The target in these notes is a ParE-like toxin from a Sphingobacteriaceae bacterium, the toxin half of a type II ParDE toxin-antitoxin pair; in nature such toxins are held in check by their partner antitoxin, ParD. The sequence shown may be a single domain of the protein.

Target sequence: MADYKIKIHAEALDDIQSATDWYNEQSSGLGLRFQNQVVKQINKLKNSAQLYAVRYNEVRCLLIKKFPFMVHYTLDRSETEVIVFAVFHTSLHPKIWDKRK

The site combined several kinds of surface. Helices supplied acidic residues (E11, D15) and aromatic ones (W22, Y23). Strands supplied a largely nonpolar face (C61, L63, F69, M70, F85, F88), with H72 and H89 among it. Loops added R55, Y56, K65 and K66, and the stretch T90, S91, L92.

The binder was a small helical protein of 87 residues.

Starting binder sequence: VTDPYDRLFLELVAELIAAGAIKSTSELPYAFEIFQRMSEIFKELELEQLAQTLEDYRETGEYIPPPPPLPESPVARVRRRLRRWRQ

A model of the two together, with the target as the first chain:
Amino acid sequence: MADYKIKIHAEALDDIQSATDWYNEQSSGLGLRFQNQVVKQINKLKNSAQLYAVRYNEVRCLLIKKFPFMVHYTLDRSETEVIVFAVFHTSLHPKIWDKRK
Amino acid sequence: VTDPYDRLFLELVAELIAAGAIKSTSELPYAFEIFQRMSEIFKELELEQLAQTLEDYRETGEYIPPPPPLPESPVARVRRRLRRWRQ
Repeated sequence: MADYKIKIHAEALDDIQSATDWYNEQSSGLGLRFQNQVVKQINKLKNSAQLYAVRYNEVRCLLIKKFPFMVHYTLDRSETEVIVFAVFHTSLHPKIWDKRK
Repeated sequence: VTDPYDRLFLELVAELIAAGAIKSTSELPYAFEIFQRMSEIFKELELEQLAQTLEDYRETGEYIPPPPPLPESPVARVRRRLRRWRQ
């Protein structure tokens, strides 16, 4: 049974905080909902990190349910660790939406 | 040059040169190939995120919008972080 230690890079923590602040500006309490969902999804990586395919440069991606964000992480198999280095939103560029009219 | 991905390539090249990862423009074909692969992957990730957003809306009836896009491309942000992390 895989049981990876989760390490979150400082820049990924900054990603989470920045999005939290923005969501709180939109609606009181929404930032807390975002943080709770992010933590819930990242914790799944403790025993499932190897199940998500490598997408680029050894990086794997995990979709965050309910919020339009994706966790970018790597596996360090020698240390049995997951390293989260980014939490990015992946919304389509506005010009792409205009072309779909 | 008005294509946002063309600007992202130029920004990536500038960062690679500034960081010492490539020495000169003679390494541009290699950098261009890497950038194109990452750009294609990130377009796929955007579509996957859209599909998840639609499924979330179908399941809950709630649409939670993303924040506005950052000026720097996600490709450039990822490459900068991977370089710093590995050092």

Its third helix lay over the strands and nearby loops, a proline-rich loop (P65 to P69) ran past W22, Y23 and H89, and its fourth helix brought arginines to the acidic helix. Each step below tried one or more edits on the template, meaning the best design so far. Structures and outcomes alike were computed: a structure prediction model scored each interface, and no assay was run.

Step 1 took the proline-rich loop. The binder with P67M was predicted to bind the target less avidly than the template. In the template, P67 sat against the target's W22, F69 and H89. The model could not place the methionine variant reliably, so its new contacts cannot be read. A plausible reason is that a long, flexible side chain suited this aromatic pocket less well than compact, rigid proline. The template stayed as it was.

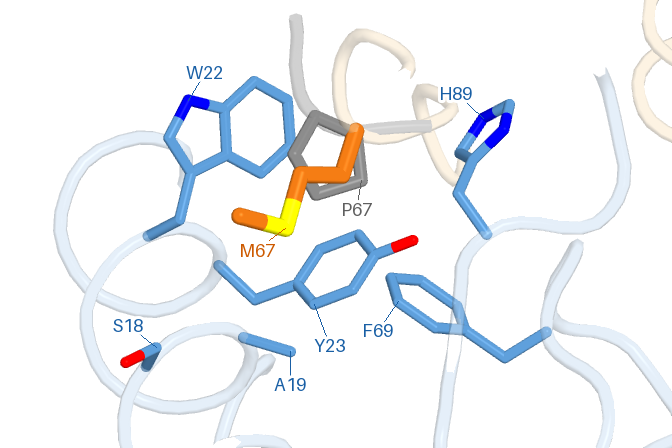
P67M, with the old side chain in gray, the new one in orange and the target's residues, including W22, F69 and H89, in blue. Only one of the repeated predictions is pictured each time, with dashes for its possible hydrogen bonds; the text follows the consensus of the predictions, so the two can differ.

Step 2 moved two residues along the same loop. If P69A were tested, it would be expected to come out about level with the template. P69 had only grazed the target's H89, and A69 rested on L92 instead. One small nonpolar residue replaced another at the edge of the site, which probably explains why little changed. The edit was not kept.

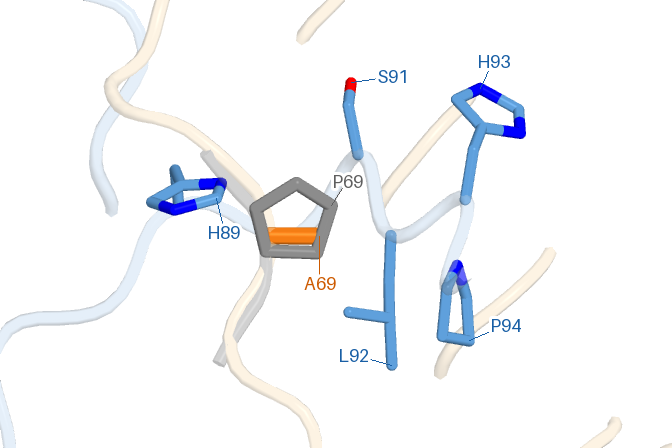
P69A, with the target's H89, S91 and L92 among the residues drawn.

Step 3 made three changes to the binder together: L45E + L47P + P66R. The computed outcome for binding was a large decline. L45, on helix 3, had been buried against the target's R55, C61 and M70; L47 had no steady contact; P66, in the loop, had touched P68 and H89. No dependable pose came back. Putting a charge among nonpolar neighbors and a proline within a helix are both likely to be harmful, but the step cannot divide the blame. The template was unchanged.

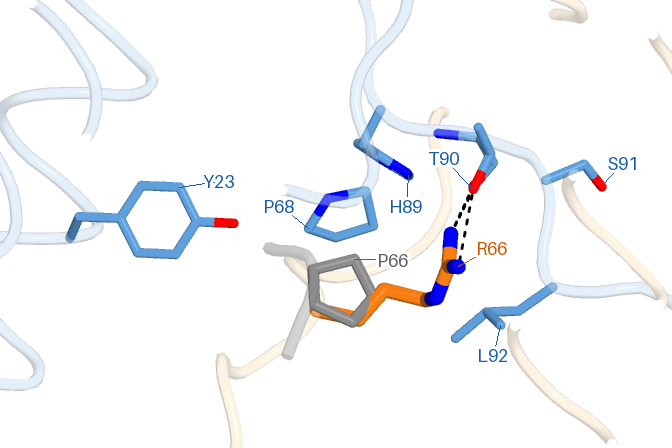
P66R, one of the three edits, with the target's P68, H89 and L92 among the residues drawn.

Step 4, P68F against the target: strongly unfavorable, by prediction. P68 had lain against the target's W22, while its own backbone made a hydrogen bond to H89. The phenylalanine variant had no trustworthy pose. An aromatic ring might seem a natural partner for a tryptophan, but this one was probably too bulky for the space that proline had filled. The template was retained.

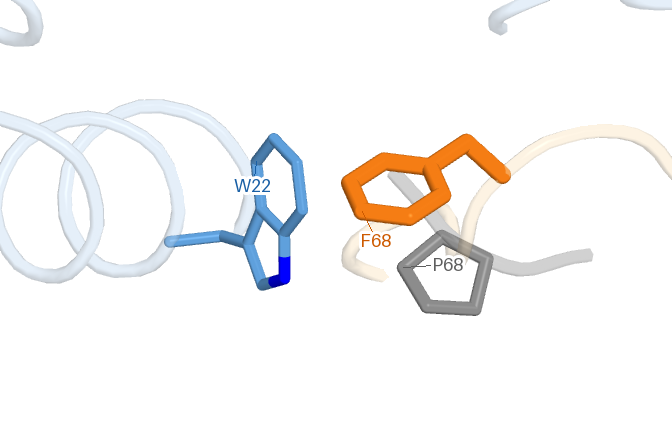
P68F, laid onto the earlier design's pose, beside the target's W22.

Step 5 combined M38F + Q49E + L50V. The binder with these edits was predicted to bind the target far less avidly than the template. M38, in the loop before helix 3, had touched the target's Y56; Q49 had reached L63, P68 and T90; L50 had no steady contact. The model gave no reliable placement. Q49E brought a negative charge to a partly nonpolar patch, a possible cause, though the three edits cannot be separated. None was carried forward.

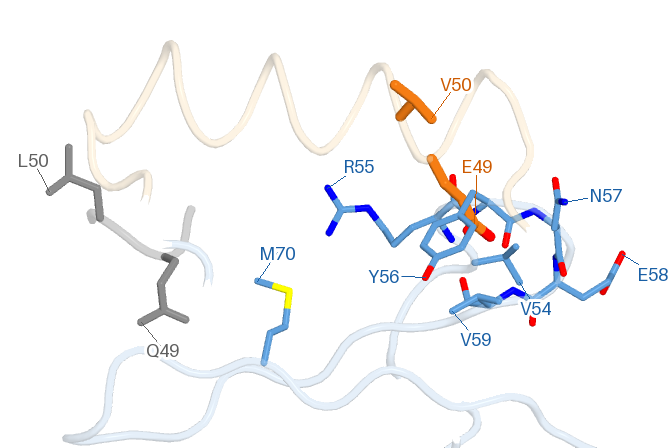
Q49E and L50V, laid onto the earlier design's pose, with the target's R55, Y56 and M70 among the residues drawn.

Step 6 went to helix 3 alone. If E48G were tested, it would be expected to come out far behind the template. E48 had formed a salt bridge with the target's R55. Glycine has no side chain to offer there and tends to loosen a helix, and either could have contributed to the loss of a dependable pose. The glutamate stayed.

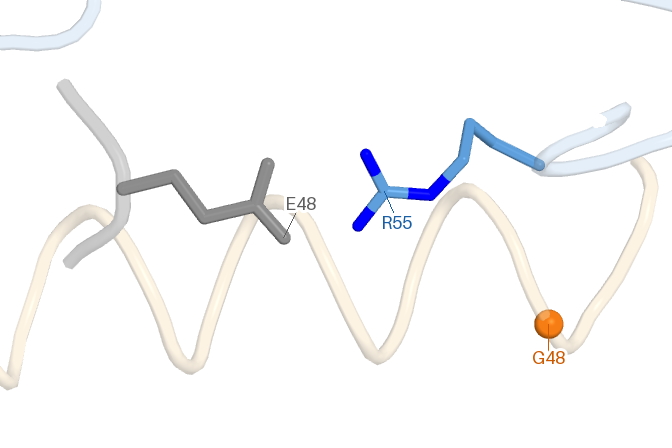
E48G, laid onto the earlier design's pose, beside the target's R55.

Step 7 changed the binder at three places: E48L + P69A + V75I. The predicted outcome for binding was a plain improvement, and all three edits entered the template. L48 gave up the salt bridge and only brushed the target's R55 and L63; A69 lightly met R100; I75, on helix 4, gained a contact with L92. Elsewhere, Q49 formed a hydrogen bond to H89, and P74 reached F88 and L92, while P67 lost H89 and R81 lost F88. The added nonpolar contact near L92 may have helped. P69A had made little difference alone, but the shares of E48L and V75I remain unknown.

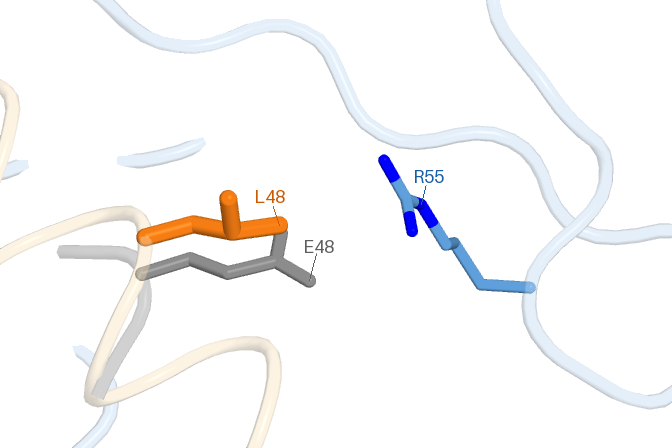
E48L, beside the target's R55.

Step 8, E46Y + I75L + W85A against the target: strongly unfavorable, by prediction. In the new template, E46 touched the target's S91, I75 lay on L92, and W85, near the end of helix 4, covered H9 and I83. No usable pose emerged. Shrinking tryptophan to alanine removes a large nonpolar surface, a likely cost, but the other two edits may have contributed. The template did not change.

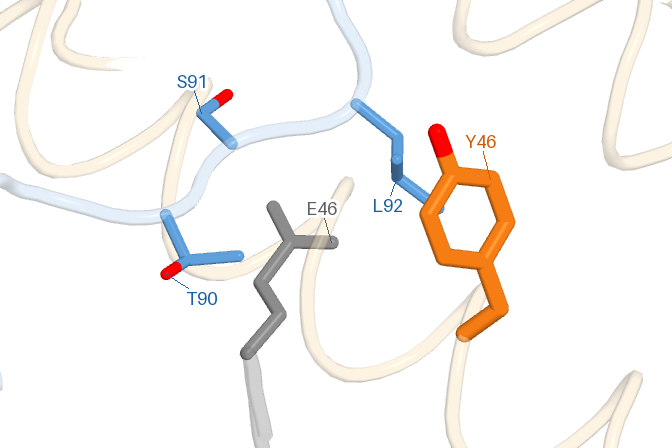
E46Y, laid onto the earlier design's pose, with the target's T90, S91 and L92.

Step 9 returned to position 48. The binder with L48F was predicted to bind the target far less avidly than the template. L48 had made only light contact with the target's R55 and L63, and the model found no convincing placement for the phenylalanine version. The larger aromatic ring perhaps needed more room than this position allowed. Leucine was kept.

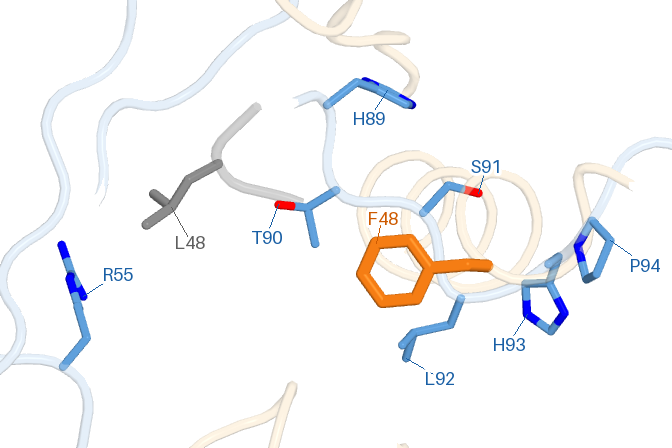
L48F, laid onto the earlier design's pose, with the target's R55, H89 and L92 among the residues drawn.

Step 10 joined F42K + P67L + R86Q. If tested, this trio would be expected to come out far behind the template. F42, on helix 3, had sat against the target's Y56, H72 and T90; P67 against W22 and F69; R86 had just reached N57. The pose was unreliable. Exchanging an aromatic side chain for a charged one may have cost nonpolar contact, but P67L altered the loop at the same time. All three edits were dropped.

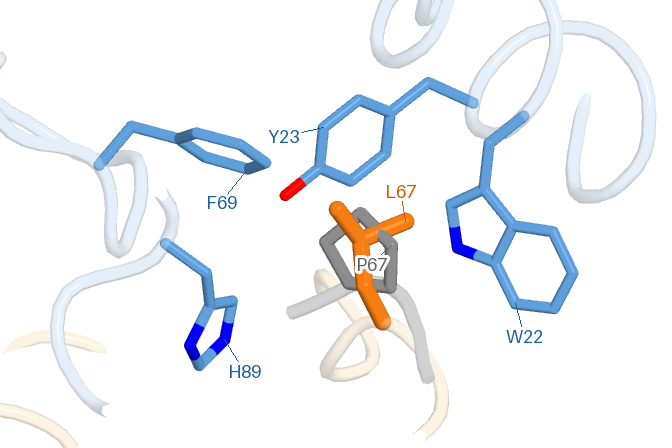
P67L, one of the three edits, with the target's W22, Y23, F69 and H89.

Step 11 made another triple change to the binder: E46D + Q52R + W85F. The computed outcome for binding was a large decline. E46 had touched the target's S91, Q52 had lain on L63, and W85 on H9 and I83. No contacts could be read for the variant. Q52R placed a charge beside a leucine, which may have been unwelcome, but the edits were not tested apart. The template held.

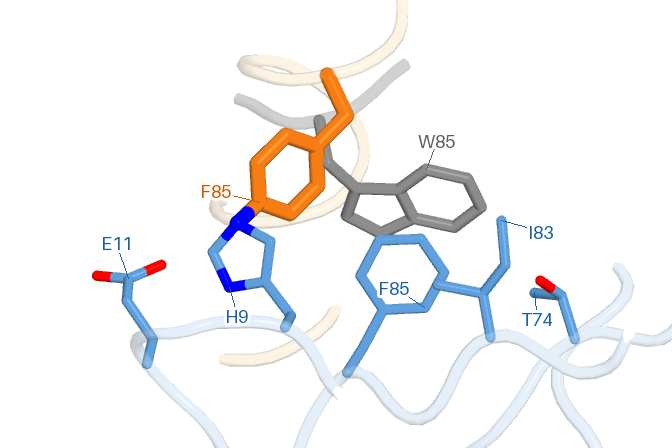
W85F, one of the three edits, with the target's H9, I83 and F85 among the residues drawn.

Step 12, L48Y + I64W + R81Q against the target: strongly unfavorable, by prediction. L48 had made its light contacts with R55 and L63, and I64 had rested on Y23 and F67. R81 had done more: it touched the target's E11 and F85, formed a salt bridge with D15, and made a side-chain hydrogen bond to the backbone of F85. The pose was not dependable. Glutamine cannot replace arginine's positive charge, a likely part of the loss, but two bulkier aromatics arrived with it. Nothing was carried forward.

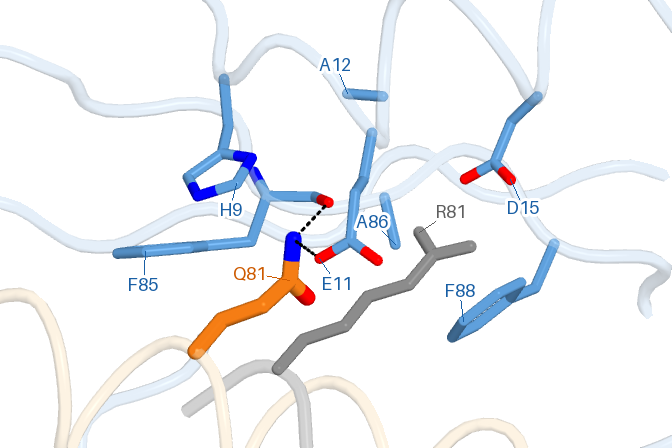
R81Q, one of the three edits, with the target's E11, D15, F85 and F88 among the residues drawn.

Step 13 tried M38Y + Q49V + W85F. The binder with these edits was predicted to bind the target far less avidly than the template. M38 had touched Y56, and W85 had covered H9 and I83. Q49 had lain among P68, M70, H89 and T90, with hydrogen bonds to H89 and to the backbone of T90. Valine cannot form such side-chain hydrogen bonds, a reasonable suspect, but the model settled on no clear pose and the edits stayed entangled. The template remained.

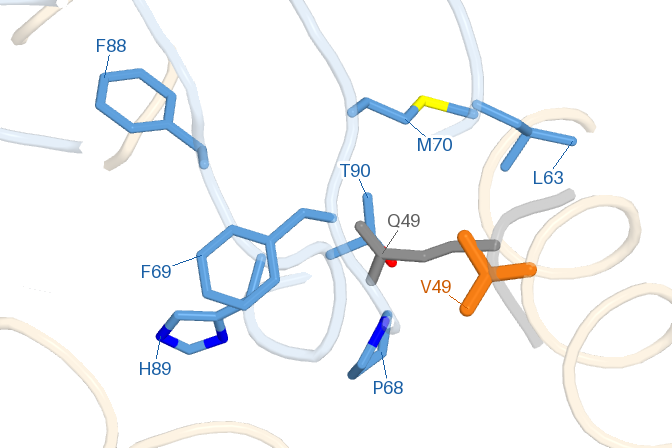
Q49V, one of the three edits, with the target's P68, M70, H89 and T90 among the residues drawn.

Step 14 edited position 42 by itself. If F42E were tested, it would be expected to come out far ahead of the template, so it became part of the template. The phenylalanine's contacts with Y56, H72 and T90 disappeared, and E42 made no steady contact of its own. Instead, the whole pose shifted: I34, F35 and M38 now gathered on the target's L92, while M38 left Y56, I41 left R55, and Q49 lost its hydrogen bond to H89. The new nonpolar cluster may account for the gain, but the contacts do not show why glutamate brought it about.

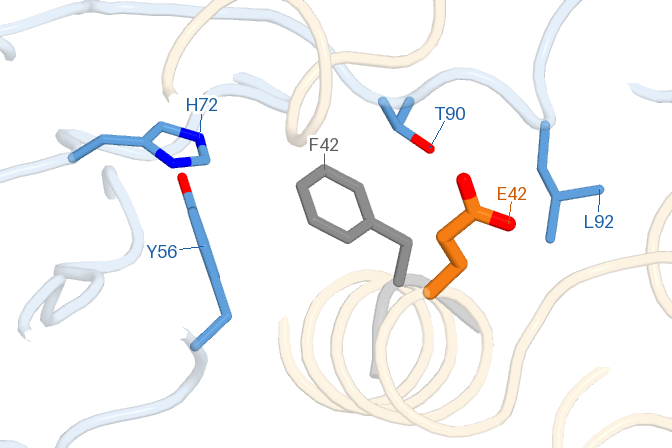
F42E, with the target's Y56, H72, T90 and L92.

Step 15 made a single change to the binder on helix 4: R77Q. The predicted outcome for binding was essentially no change. R77 had lain against the target's F88, and Q77 did the same. L70 gained contact with F88, while D56 lost K65. Keeping the F88 contact probably mattered more here than keeping the charge. The arginine stayed in the template.

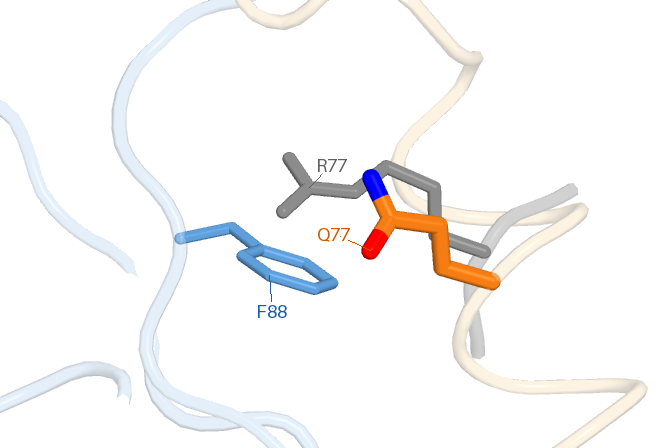
R77Q, beside the target's F88.

Step 16, E27N + L48I + Y63S against the target: strongly unfavorable, by prediction. All three template residues had made only light contacts: E27 with I96, L48 with R55, L63 and M70, and Y63 with H93 and W97. The variant had no reliable pose, and such modest contacts do not explain so large a drop. The edits were discarded.

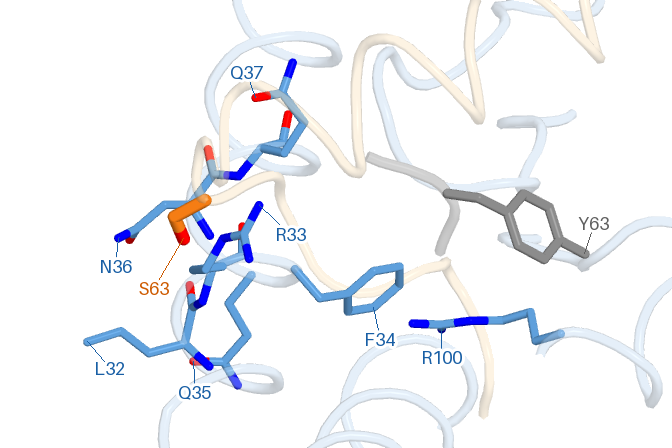
Y63S, laid onto the earlier design's pose, with the target's R33, F34 and R100 among the residues drawn.

Step 17 tested position 81 alone. The binder with R81I was predicted to bind the target far less avidly than the template. R81 had formed salt bridges with the target's E11 and D15, touched F88, and hydrogen-bonded to the backbone of F85. I81 kept no steady contact, and the pose shifted; P66 lost H93, and V78 lost H72 and F88. Isoleucine carries no charge to answer the two acids, the likeliest reason for the decline. The template was left alone.

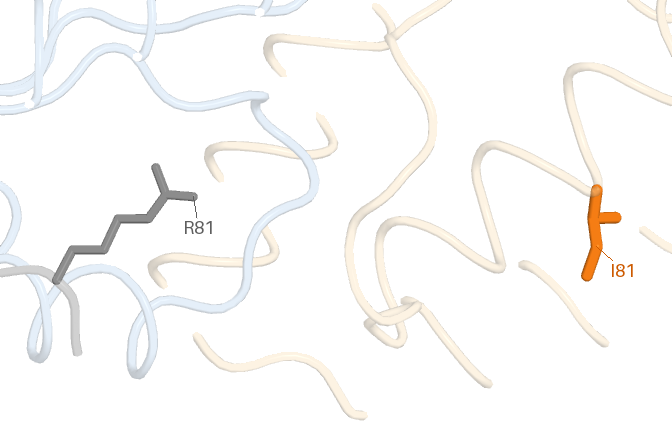
R81I, with the old binder laid onto the new pose and no target residue close enough to be drawn.

The best design overall was therefore the template from step 14, carrying E48L, P69A, V75I and F42E. It was predicted to bind far better than the start.

Final binder sequence: VTDPYDRLFLELVAELIAAGAIKSTSELPYAFEIFQRMSEIEKELELLQLAQTLEDYRETGEYIPPPPALPESPIARVRRRLRRWRQ

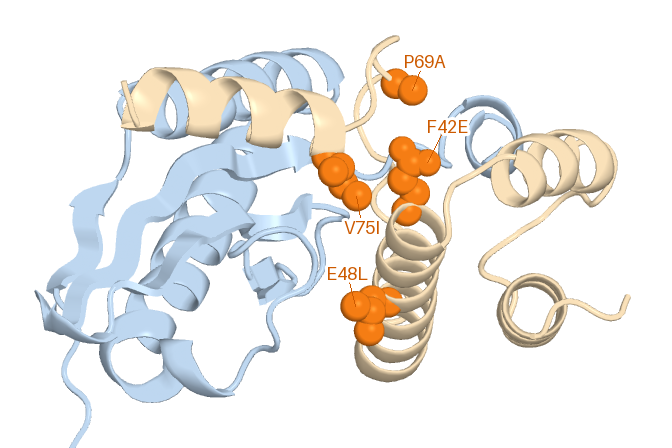
The whole final complex, with the target in pale blue, the binder in pale orange and the side chains that differ from the start as orange spheres.

What did this target want, as far as the predictions go? They favored a positive charge at 81, facing the acidic E11 and D15; R81I failed alone. Position 77 was more forgiving, since glutamine held F88 about as well as arginine. In the loop, they favored proline at 67 and 68, beside W22: methionine at 67 and phenylalanine at 68 each did worse alone. Position 69 accepted proline or alanine.

On helix 3, leucine at 48 belonged to a winning combination, while phenylalanine there failed alone, as did glycine in the starting design. Glutamate at 42 clearly beat phenylalanine, though not through a contact of its own; lysine was tried only in company, so its merit is unsettled. The final model also favored nonpolar residues at 34, 35 and 38 around L92, L45 over C61 and M70, and polar side chains at 46 and 49 near T90. Acidic D56 and E62 answered K66 and R33, and W85 covered H9 and I83.

The changes to avoid first are losing the charge at 81 and adding bulk at 48 or 68. Edits at 38, 45, 46, 49, 52, 64 and 85 failed only in groups, so caution there is sensible, but the blame is unproven.